Nanobody substitutions against a bacterial UPF0033 domain-containing protein

Our target is a bacterial UPF0033 domain-containing protein, or possibly one domain of it: MDIRAHVCPMTWVRVKLALERVDSGALLEVLLRGDEPLRNIPRSAAGEGHELVSSGPGHADGEHRLVLRKKR

Our starting binder is a nanobody: EVQLVESGGGLVQAGGSLRLSCAASGFTFSSRLMGWYRQAPGKQRVVVASISGEGITAYSNSVKGRFTISRDNAKNTVYLQMNSLKPEDTAVYYCAKRRPGGPIFGGPESLYWGQGTQVTVSS

Predicted starting complex, target first:
Amino acid sequence: MDIRAHVCPMTWVRVKLALERVDSGALLEVLLRGDEPLRNIPRSAAGEGHELVSSGPGHADGEHRLVLRKKR
Amino acid sequence: EVQLVESGGGLVQAGGSLRLSCAASGFTFSSRLMGWYRQAPGKQRVVVASISGEGITAYSNSVKGRFTISRDNAKNTVYLQMNSLKPEDTAVYYCAKRRPGGPIFGGPESLYWGQGTQVTVSS
Repeated sequence: MDIRAHVCPMTWVRVKLALERVDSGALLEVLLRGDEPLRNIPRSAAGEGHELVSSGPGHADGEHRLVLRKKR
Repeated sequence: EVQLVESGGGLVQAGGSLRLSCAASGFTFSSRLMGWYRQAPGKQRVVVASISGEGITAYSNSVKGRFTISRDNAKNTVYLQMNSLKPEDTAVYYCAKRRPGGPIFGGPESLYWGQGTQVTVSS
């Protein structure tokens, strides 16, 4: 899932919709920019029971990569 | 240019084993989530297994305990070891990764796919 082009308020909604399309325990890779989604996505995912299993820089300055595991 | 090239498919008897390989090029392989998908005749393409750059794995319930995904970052290659094969595993198997960039269409994520490798399991 690539959310780098999205307006900030819709970012979690798009990640949530992508998580609904995968099986429990599956991994979802999220590419994002900006401090707000970097704080918000892991927090929102944890609030719904999902796990952040890795994070790190993306390929370009300001990009971040997250890997989430969908709750069981 | 991103390229994913699957190999290792073939015809095998039920209970047998195969090892699939996917050679990757055109992107920074070591940090990216990679996946194996399969498409049986007349069915949708579905995820089988995935592996993060750090080696964290996930499997579909239908293959847990029988299939093992692994990666060799030095060779830019992802593998799928398939054991205890069943006729239901017959499909074209695809290596996949997430596409970088591009417009988001309000729909599902985009993936790059290889050409696929046929696995046929006879009873």

The site spans target strands around Leu27, Glu29 and Val53, and a helix bearing Arg14. In the nanobody's first binding loop, CDR1, Arg32 and Leu33 meet target Glu29. CDR2 lies against target Ala26, Leu27, Val53, Ser54 and Arg69, while Ile104 in CDR3 reaches target His6 and Arg14.

All the structures and outcomes we will discuss come from computation, not from experiments at the bench. Residues are numbered sequentially along each chain, without an antibody numbering scheme. Every substitution is in the nanobody, and each round is compared with the best design so far, the reference.

Round 1. We begin in CDR3 with p.Arg98Lys and p.Gly106Glu. Arg98 rests against target Met1 and Glu29 and hydrogen-bonds to the latter's backbone; Gly106 has no steady partner. The pair is predicted to weaken binding. No reliable binding geometry emerges, and we cannot separate the two effects.

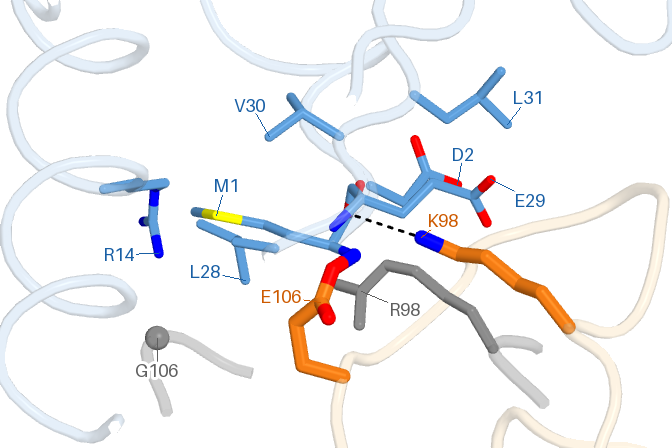
Here are p.Arg98Lys and p.Gly106Glu near target Met1, Arg14 and Glu29, with old side chains gray, new ones orange and target residues blue. Each close-up shows one of several predicted models, with close polar atoms joined by dashes; the discussion ignores those that don't recur across predictions.

Round 2. Next come p.Gly101Glu and p.Gly107Trp, also in CDR3. Gly101 grazes target Asp2 and Arg4, and Gly107 grazes target Arg21. This variant underperforms in silico. Its placement is uncertain, perhaps because losing two glycines restricts the loop.

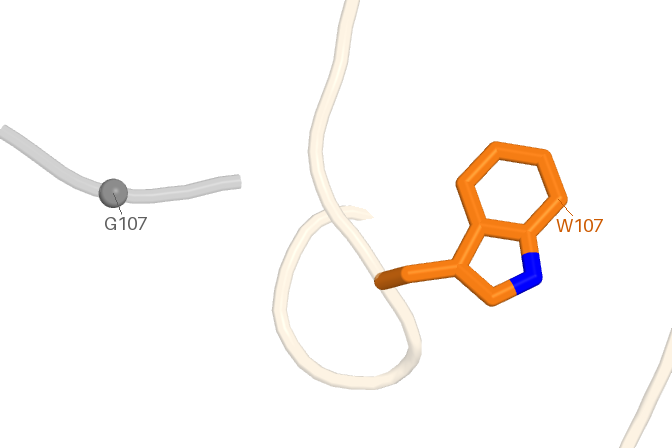
The p.Gly107Trp substitution is overlaid on the reference pose, with no target residue near enough to draw.

Round 3. Now p.Thr28Tyr, in CDR1, accompanies p.Gly101Arg. Thr28 has no lasting contact, and Gly101 only brushes target Asp2 and Arg4. Predicted binding is essentially unchanged, so the reference stays. Neither new side chain engages the target steadily, although the nanobody shifts and Arg98 loses its hydrogen bond.

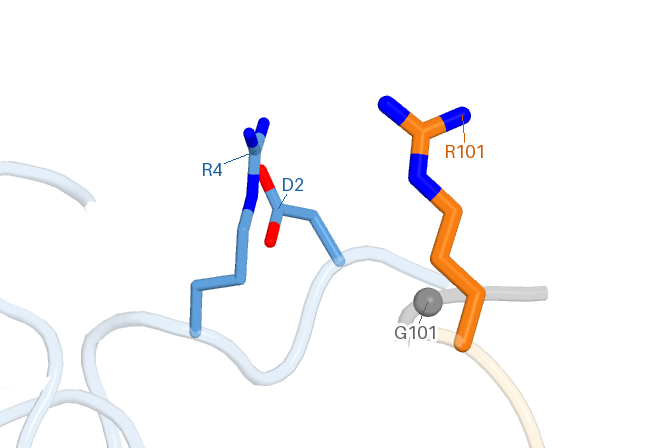
We see p.Gly101Arg with target Asp2 and Arg4.

Round 4. With p.Pro103Val, we replace a CDR3 proline that has no consistent target partner. Predicted binding is reduced. The complex cannot be modelled confidently; in this setting, proline's rigidity may help shape the loop.

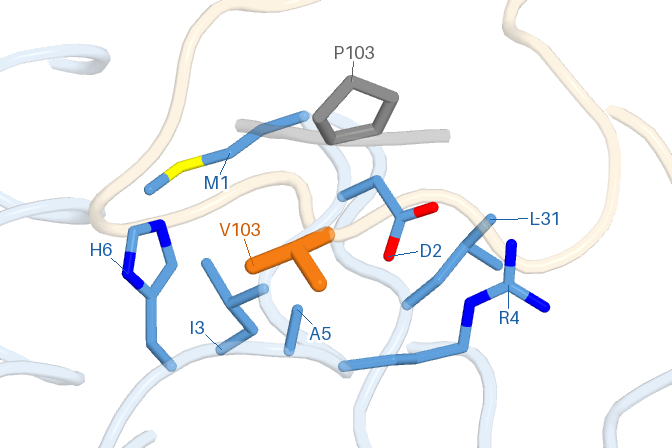
The p.Pro103Val variant is laid onto the reference pose beside target Met1 through His6 and Leu31.

Round 5. Take p.Gly107Thr, at the glycine that skims target Arg21. It is predicted to strengthen binding and becomes the reference. Thr107 nestles against target Ala18 and Arg21, and the nanobody repositions. Its Pro103 gains a backbone hydrogen bond with target Leu31, and its Ile104 reaches target Ala18. Binder Arg32 trades its salt bridge with target Glu29 for contact with target His59, while binder Arg98 loses its bond to the Glu29 backbone. A small side chain against the helix plausibly favors this new arrangement.

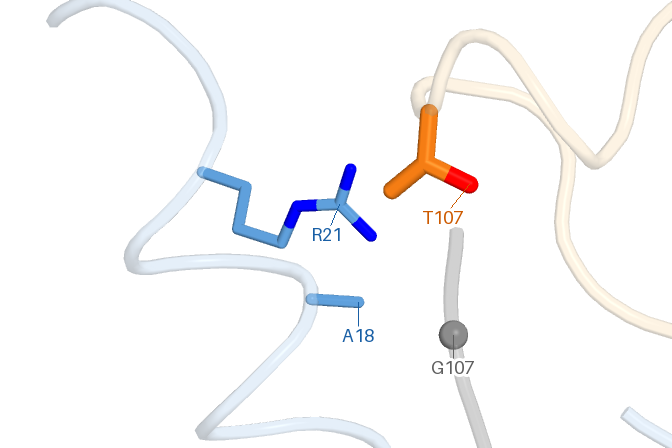
Target Ala18 and Arg21 appear with p.Gly107Thr, the old binder laid onto the new pose.

Round 6. In CDR2, p.Thr57Glu changes a residue whose backbone hydrogen-bonds to target Arg69. It is predicted to destabilize the complex severely. No dependable pose remains, so we can only suspect that the longer, charged side chain disturbs the local backbone fit.

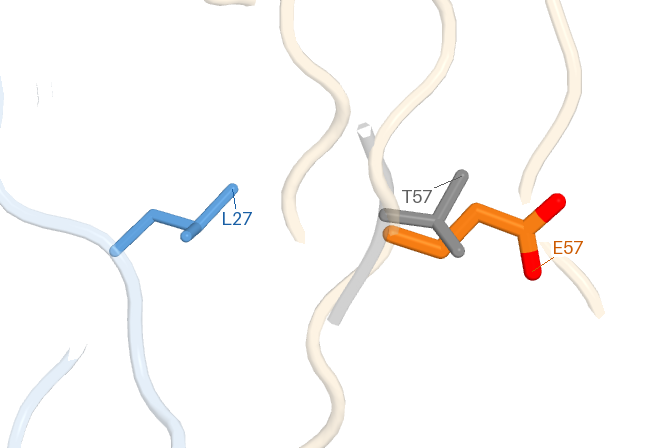
This view shows p.Thr57Glu with target Leu27.

Round 7. Back in CDR3, p.Phe105Asp alters a residue paired, backbone to backbone, with target Glu29. The substitution is predicted to diminish binding. Its contacts are unresolved, but a negative charge near that glutamate could be unfavorable, as could losing the aromatic ring.

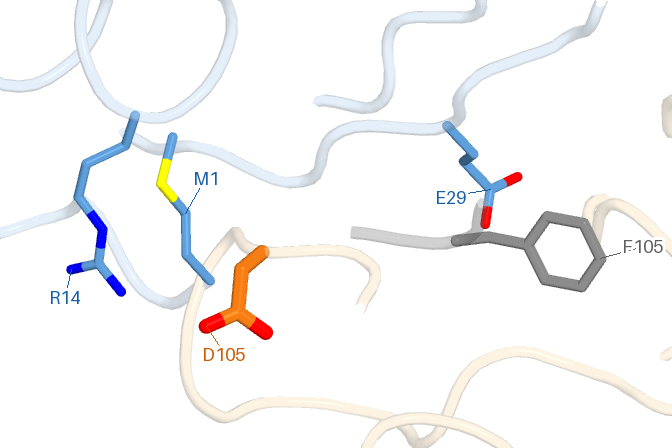
Superimposed on the reference pose, p.Phe105Asp appears with target Met1, Arg14 and Glu29.

Round 8. Consider p.Arg98Leu with p.Pro103Ile. In the current pose, Arg98 forms a salt bridge with target Glu29, touches target Leu31 and hydrogen-bonds to target His59; Pro103 pairs with the Leu31 backbone. The combination outperforms the reference in silico, and both substitutions carry forward. Leu98 keeps the Leu31 contact, while Ile103 retains the backbone bond and adds packing against target Ile3 and Arg4. Binder Ile104 gains target Val15, and binder Thr107 releases target Ala18. Added nonpolar contact may outweigh the lost polar bonds, though neither substitution can claim the credit alone.

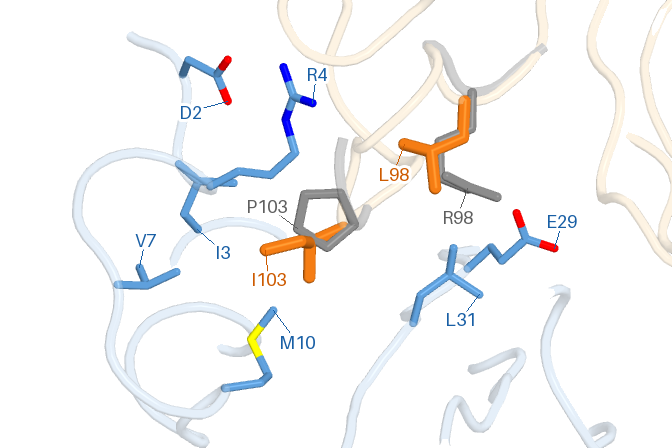
Both p.Arg98Leu and p.Pro103Ile are shown among target residues including Ile3, Arg4, Glu29 and Leu31.

Round 9. Here p.Arg32Gln joins p.Phe105Val. Arg32 leans on and hydrogen-bonds to target His59, while Phe105 has both packing and a backbone bond with target Glu29. Predicted binding is sharply reduced. There is no trustworthy pose, and shortening either side chain might remove needed support.

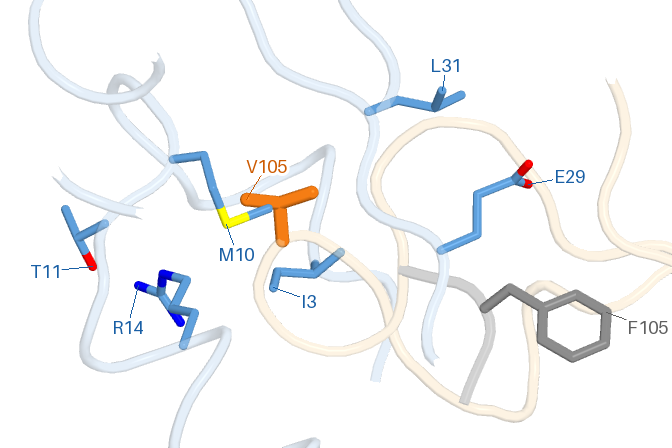
On the reference pose, p.Phe105Val is drawn with target residues including Arg14, Glu29 and Leu31.

Round 10. The substitution p.Pro100Gln replaces a CDR3 proline with no steady hold on the target. It is predicted to weaken binding greatly. Glutamine has no steady partner either, so contacts do not explain this; proline may be bracing the loop.

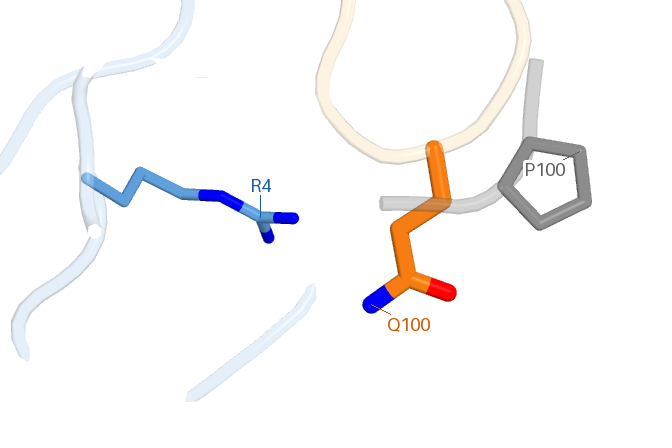
Target Arg4 is shown with p.Pro100Gln.

Round 11. With p.Leu98Ile, we exchange the leucine touching target Leu31 for its isomer. The variant underperforms in silico. Yet Ile98 contacts both target Glu29 and Leu31, and binder Thr107 regains target Ala18. Extra contacts are no guarantee, and branching nearer the backbone may suit this position less well.

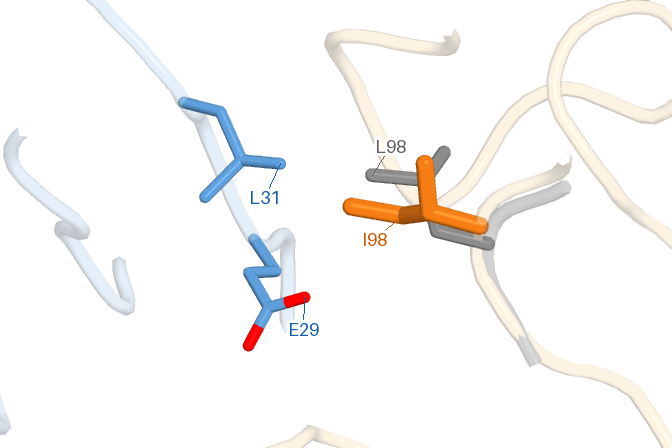
Here p.Leu98Ile appears beside target Glu29 and Leu31.

Round 12. In CDR2, p.Ser50Val changes a serine in glancing contact with target Leu27. It is predicted to diminish binding substantially. The nanobody finds no convincing placement, possibly because this position needs a smaller or more polar residue.

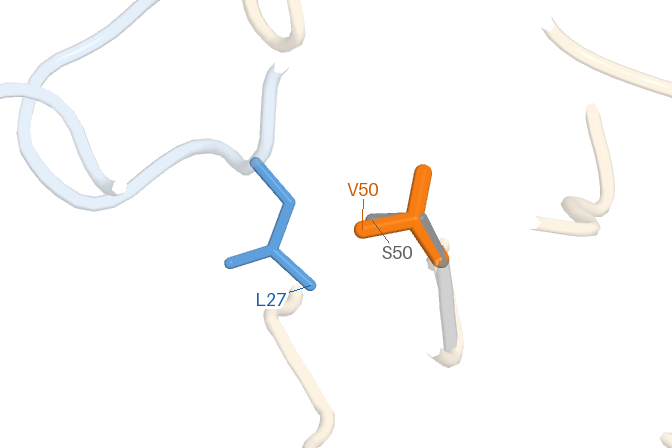
The p.Ser50Val variant is overlaid on the reference pose near target Leu27.

Round 13. Now p.Ile103Val trims the residue that lies against target Ile3 and Arg4 and bonds to the backbone of target Leu31. It is predicted to boost binding, giving us a new reference. Val103 preserves that bond and packs against target Met10 instead. Remember that valine here underperforms proline in round 4. Its value seems to depend on the surrounding loop, which now contains Leu98 and Thr107.

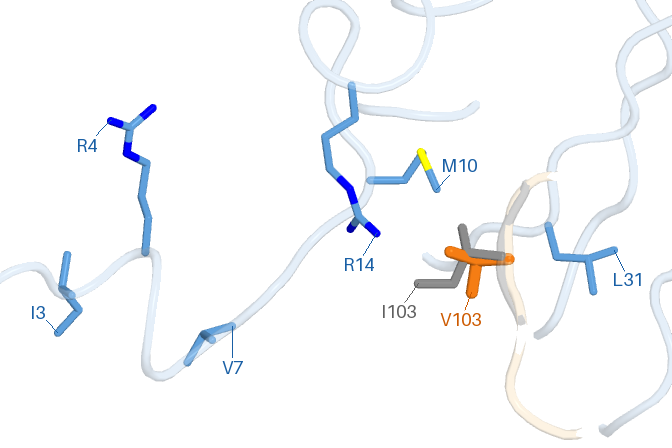
We see p.Ile103Val with target residues including Ile3, Arg4, Met10 and Leu31.

Round 14. Next door, p.Gly102Met adds a side chain where glycine scarcely reaches target Leu31. Predicted binding is about the same, and we keep the reference. Methionine makes equally marginal contact, so its bulk apparently adds little.

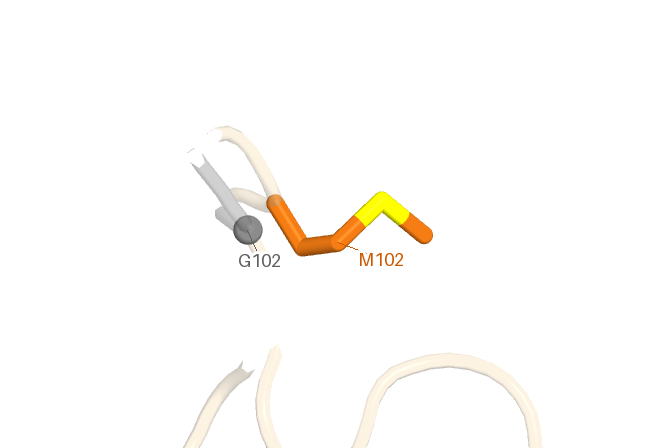
The p.Gly102Met substitution appears without any target residue close enough to draw.

Round 15. We pair p.Ser31Lys in CDR1 with p.Glu54Arg in CDR2. Ser31 lightly brushes target Glu29, His59 and Arg65; Glu54 hydrogen-bonds to target Ser54 and forms a salt bridge with Arg65. Together they are predicted to destabilize the complex markedly. No clear pose emerges. Repulsion from target Arg65 is a reasonable guess, and either new positive charge could contribute.

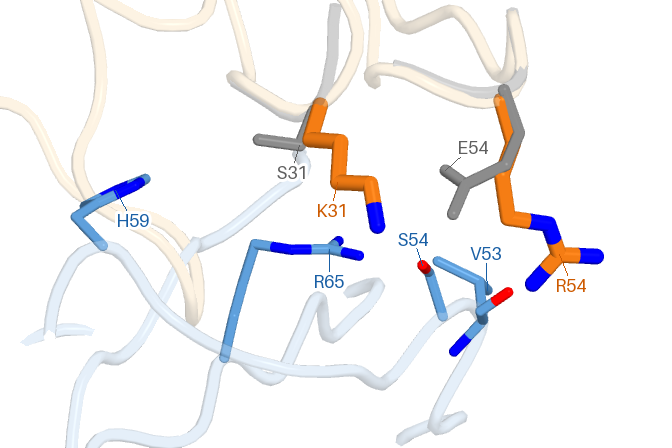
Laid onto the reference pose, p.Ser31Lys and p.Glu54Arg appear with target Val53, Ser54, His59 and Arg65.

Round 16. Here p.Arg32Ser is combined with p.Phe105Val, replacing the residues that engage target His59 and Glu29, respectively. The variant underperforms in silico by a wide margin. Its geometry is uncertain, as in round 9. Because both rounds share Val105, neither isolates the importance of binder Arg32.

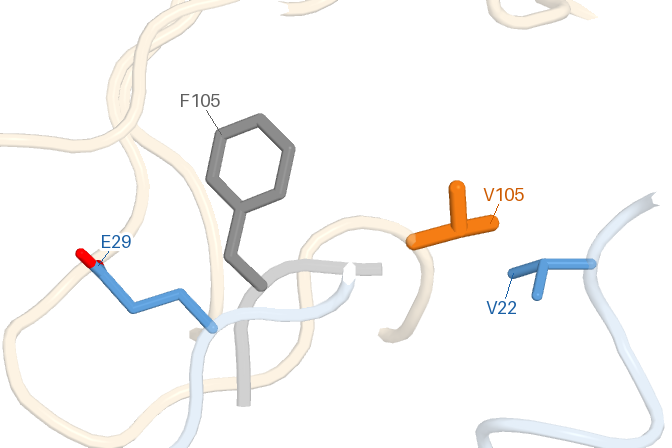
Target Val22 and Glu29 accompany p.Phe105Val, superimposed on the reference pose.

Round 17. In CDR2, p.Ile56Leu reshapes a side chain resting on target Leu27 and Val53. Predicted binding is reduced. Leu56 keeps the Val53 contact but loses Leu27, suggesting that isoleucine's shape bridges these strand residues better.

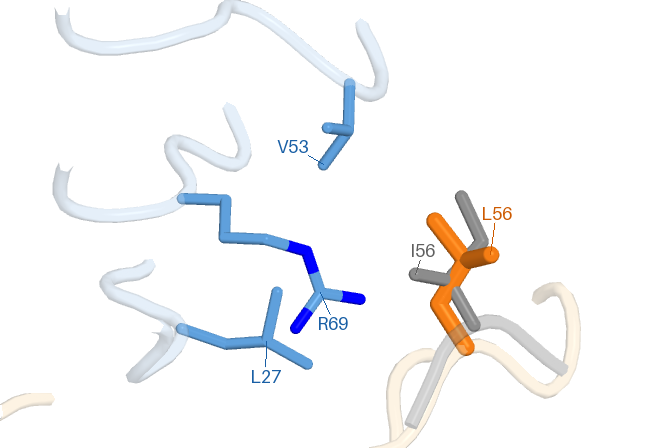
This view shows p.Ile56Leu with target Leu27, Val53 and Arg69.

The best design overall is the round 13 reference, carrying p.Arg98Leu, p.Pro103Val and p.Gly107Thr. It far outperforms the starting nanobody in silico, and its interface is modelled with confidence.

Its sequence is: EVQLVESGGGLVQAGGSLRLSCAASGFTFSSRLMGWYRQAPGKQRVVVASISGEGITAYSNSVKGRFTISRDNAKNTVYLQMNSLKPEDTAVYYCAKLRPGGVIFGTPESLYWGQGTQVTVSS

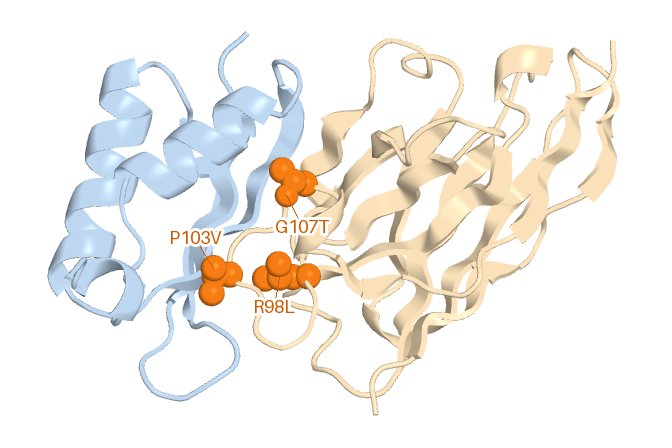
The whole final complex shows the target in pale blue and the binder in pale orange, with side chains that differ from the start as orange spheres.

So what does this target want? The predictions favor a CDR3 whose backbone, at positions 103 and 105, pairs with target Leu31 and Glu29. Around that pairing, they favor leucine at 98, valine at 103 and a small threonine at 107, taken together. Binder Ile104 supplies broad nonpolar packing against target Met10, Arg14, Val15, Ala18, Leu28 and Val30, and binder Glu109 forms a salt bridge with target Arg21, though neither position is varied here.

In the other loops, the favored binder covers target Leu27 with nonpolar Leu33, Ile56 and Ala58. It offers acidic Glu54 to target Arg65, Arg32 to target His59, and the Thr57 backbone to target Arg69.

The predictions argue against acidic residues at binder positions 57 and 105, valine at 50, paired positive charges at 31 and 54, and shrinking Arg32 and Phe105 together. They also favor keeping Pro100, despite its lack of steady contact, and respecting side-chain shape: leucine at 98, but isoleucine at 56.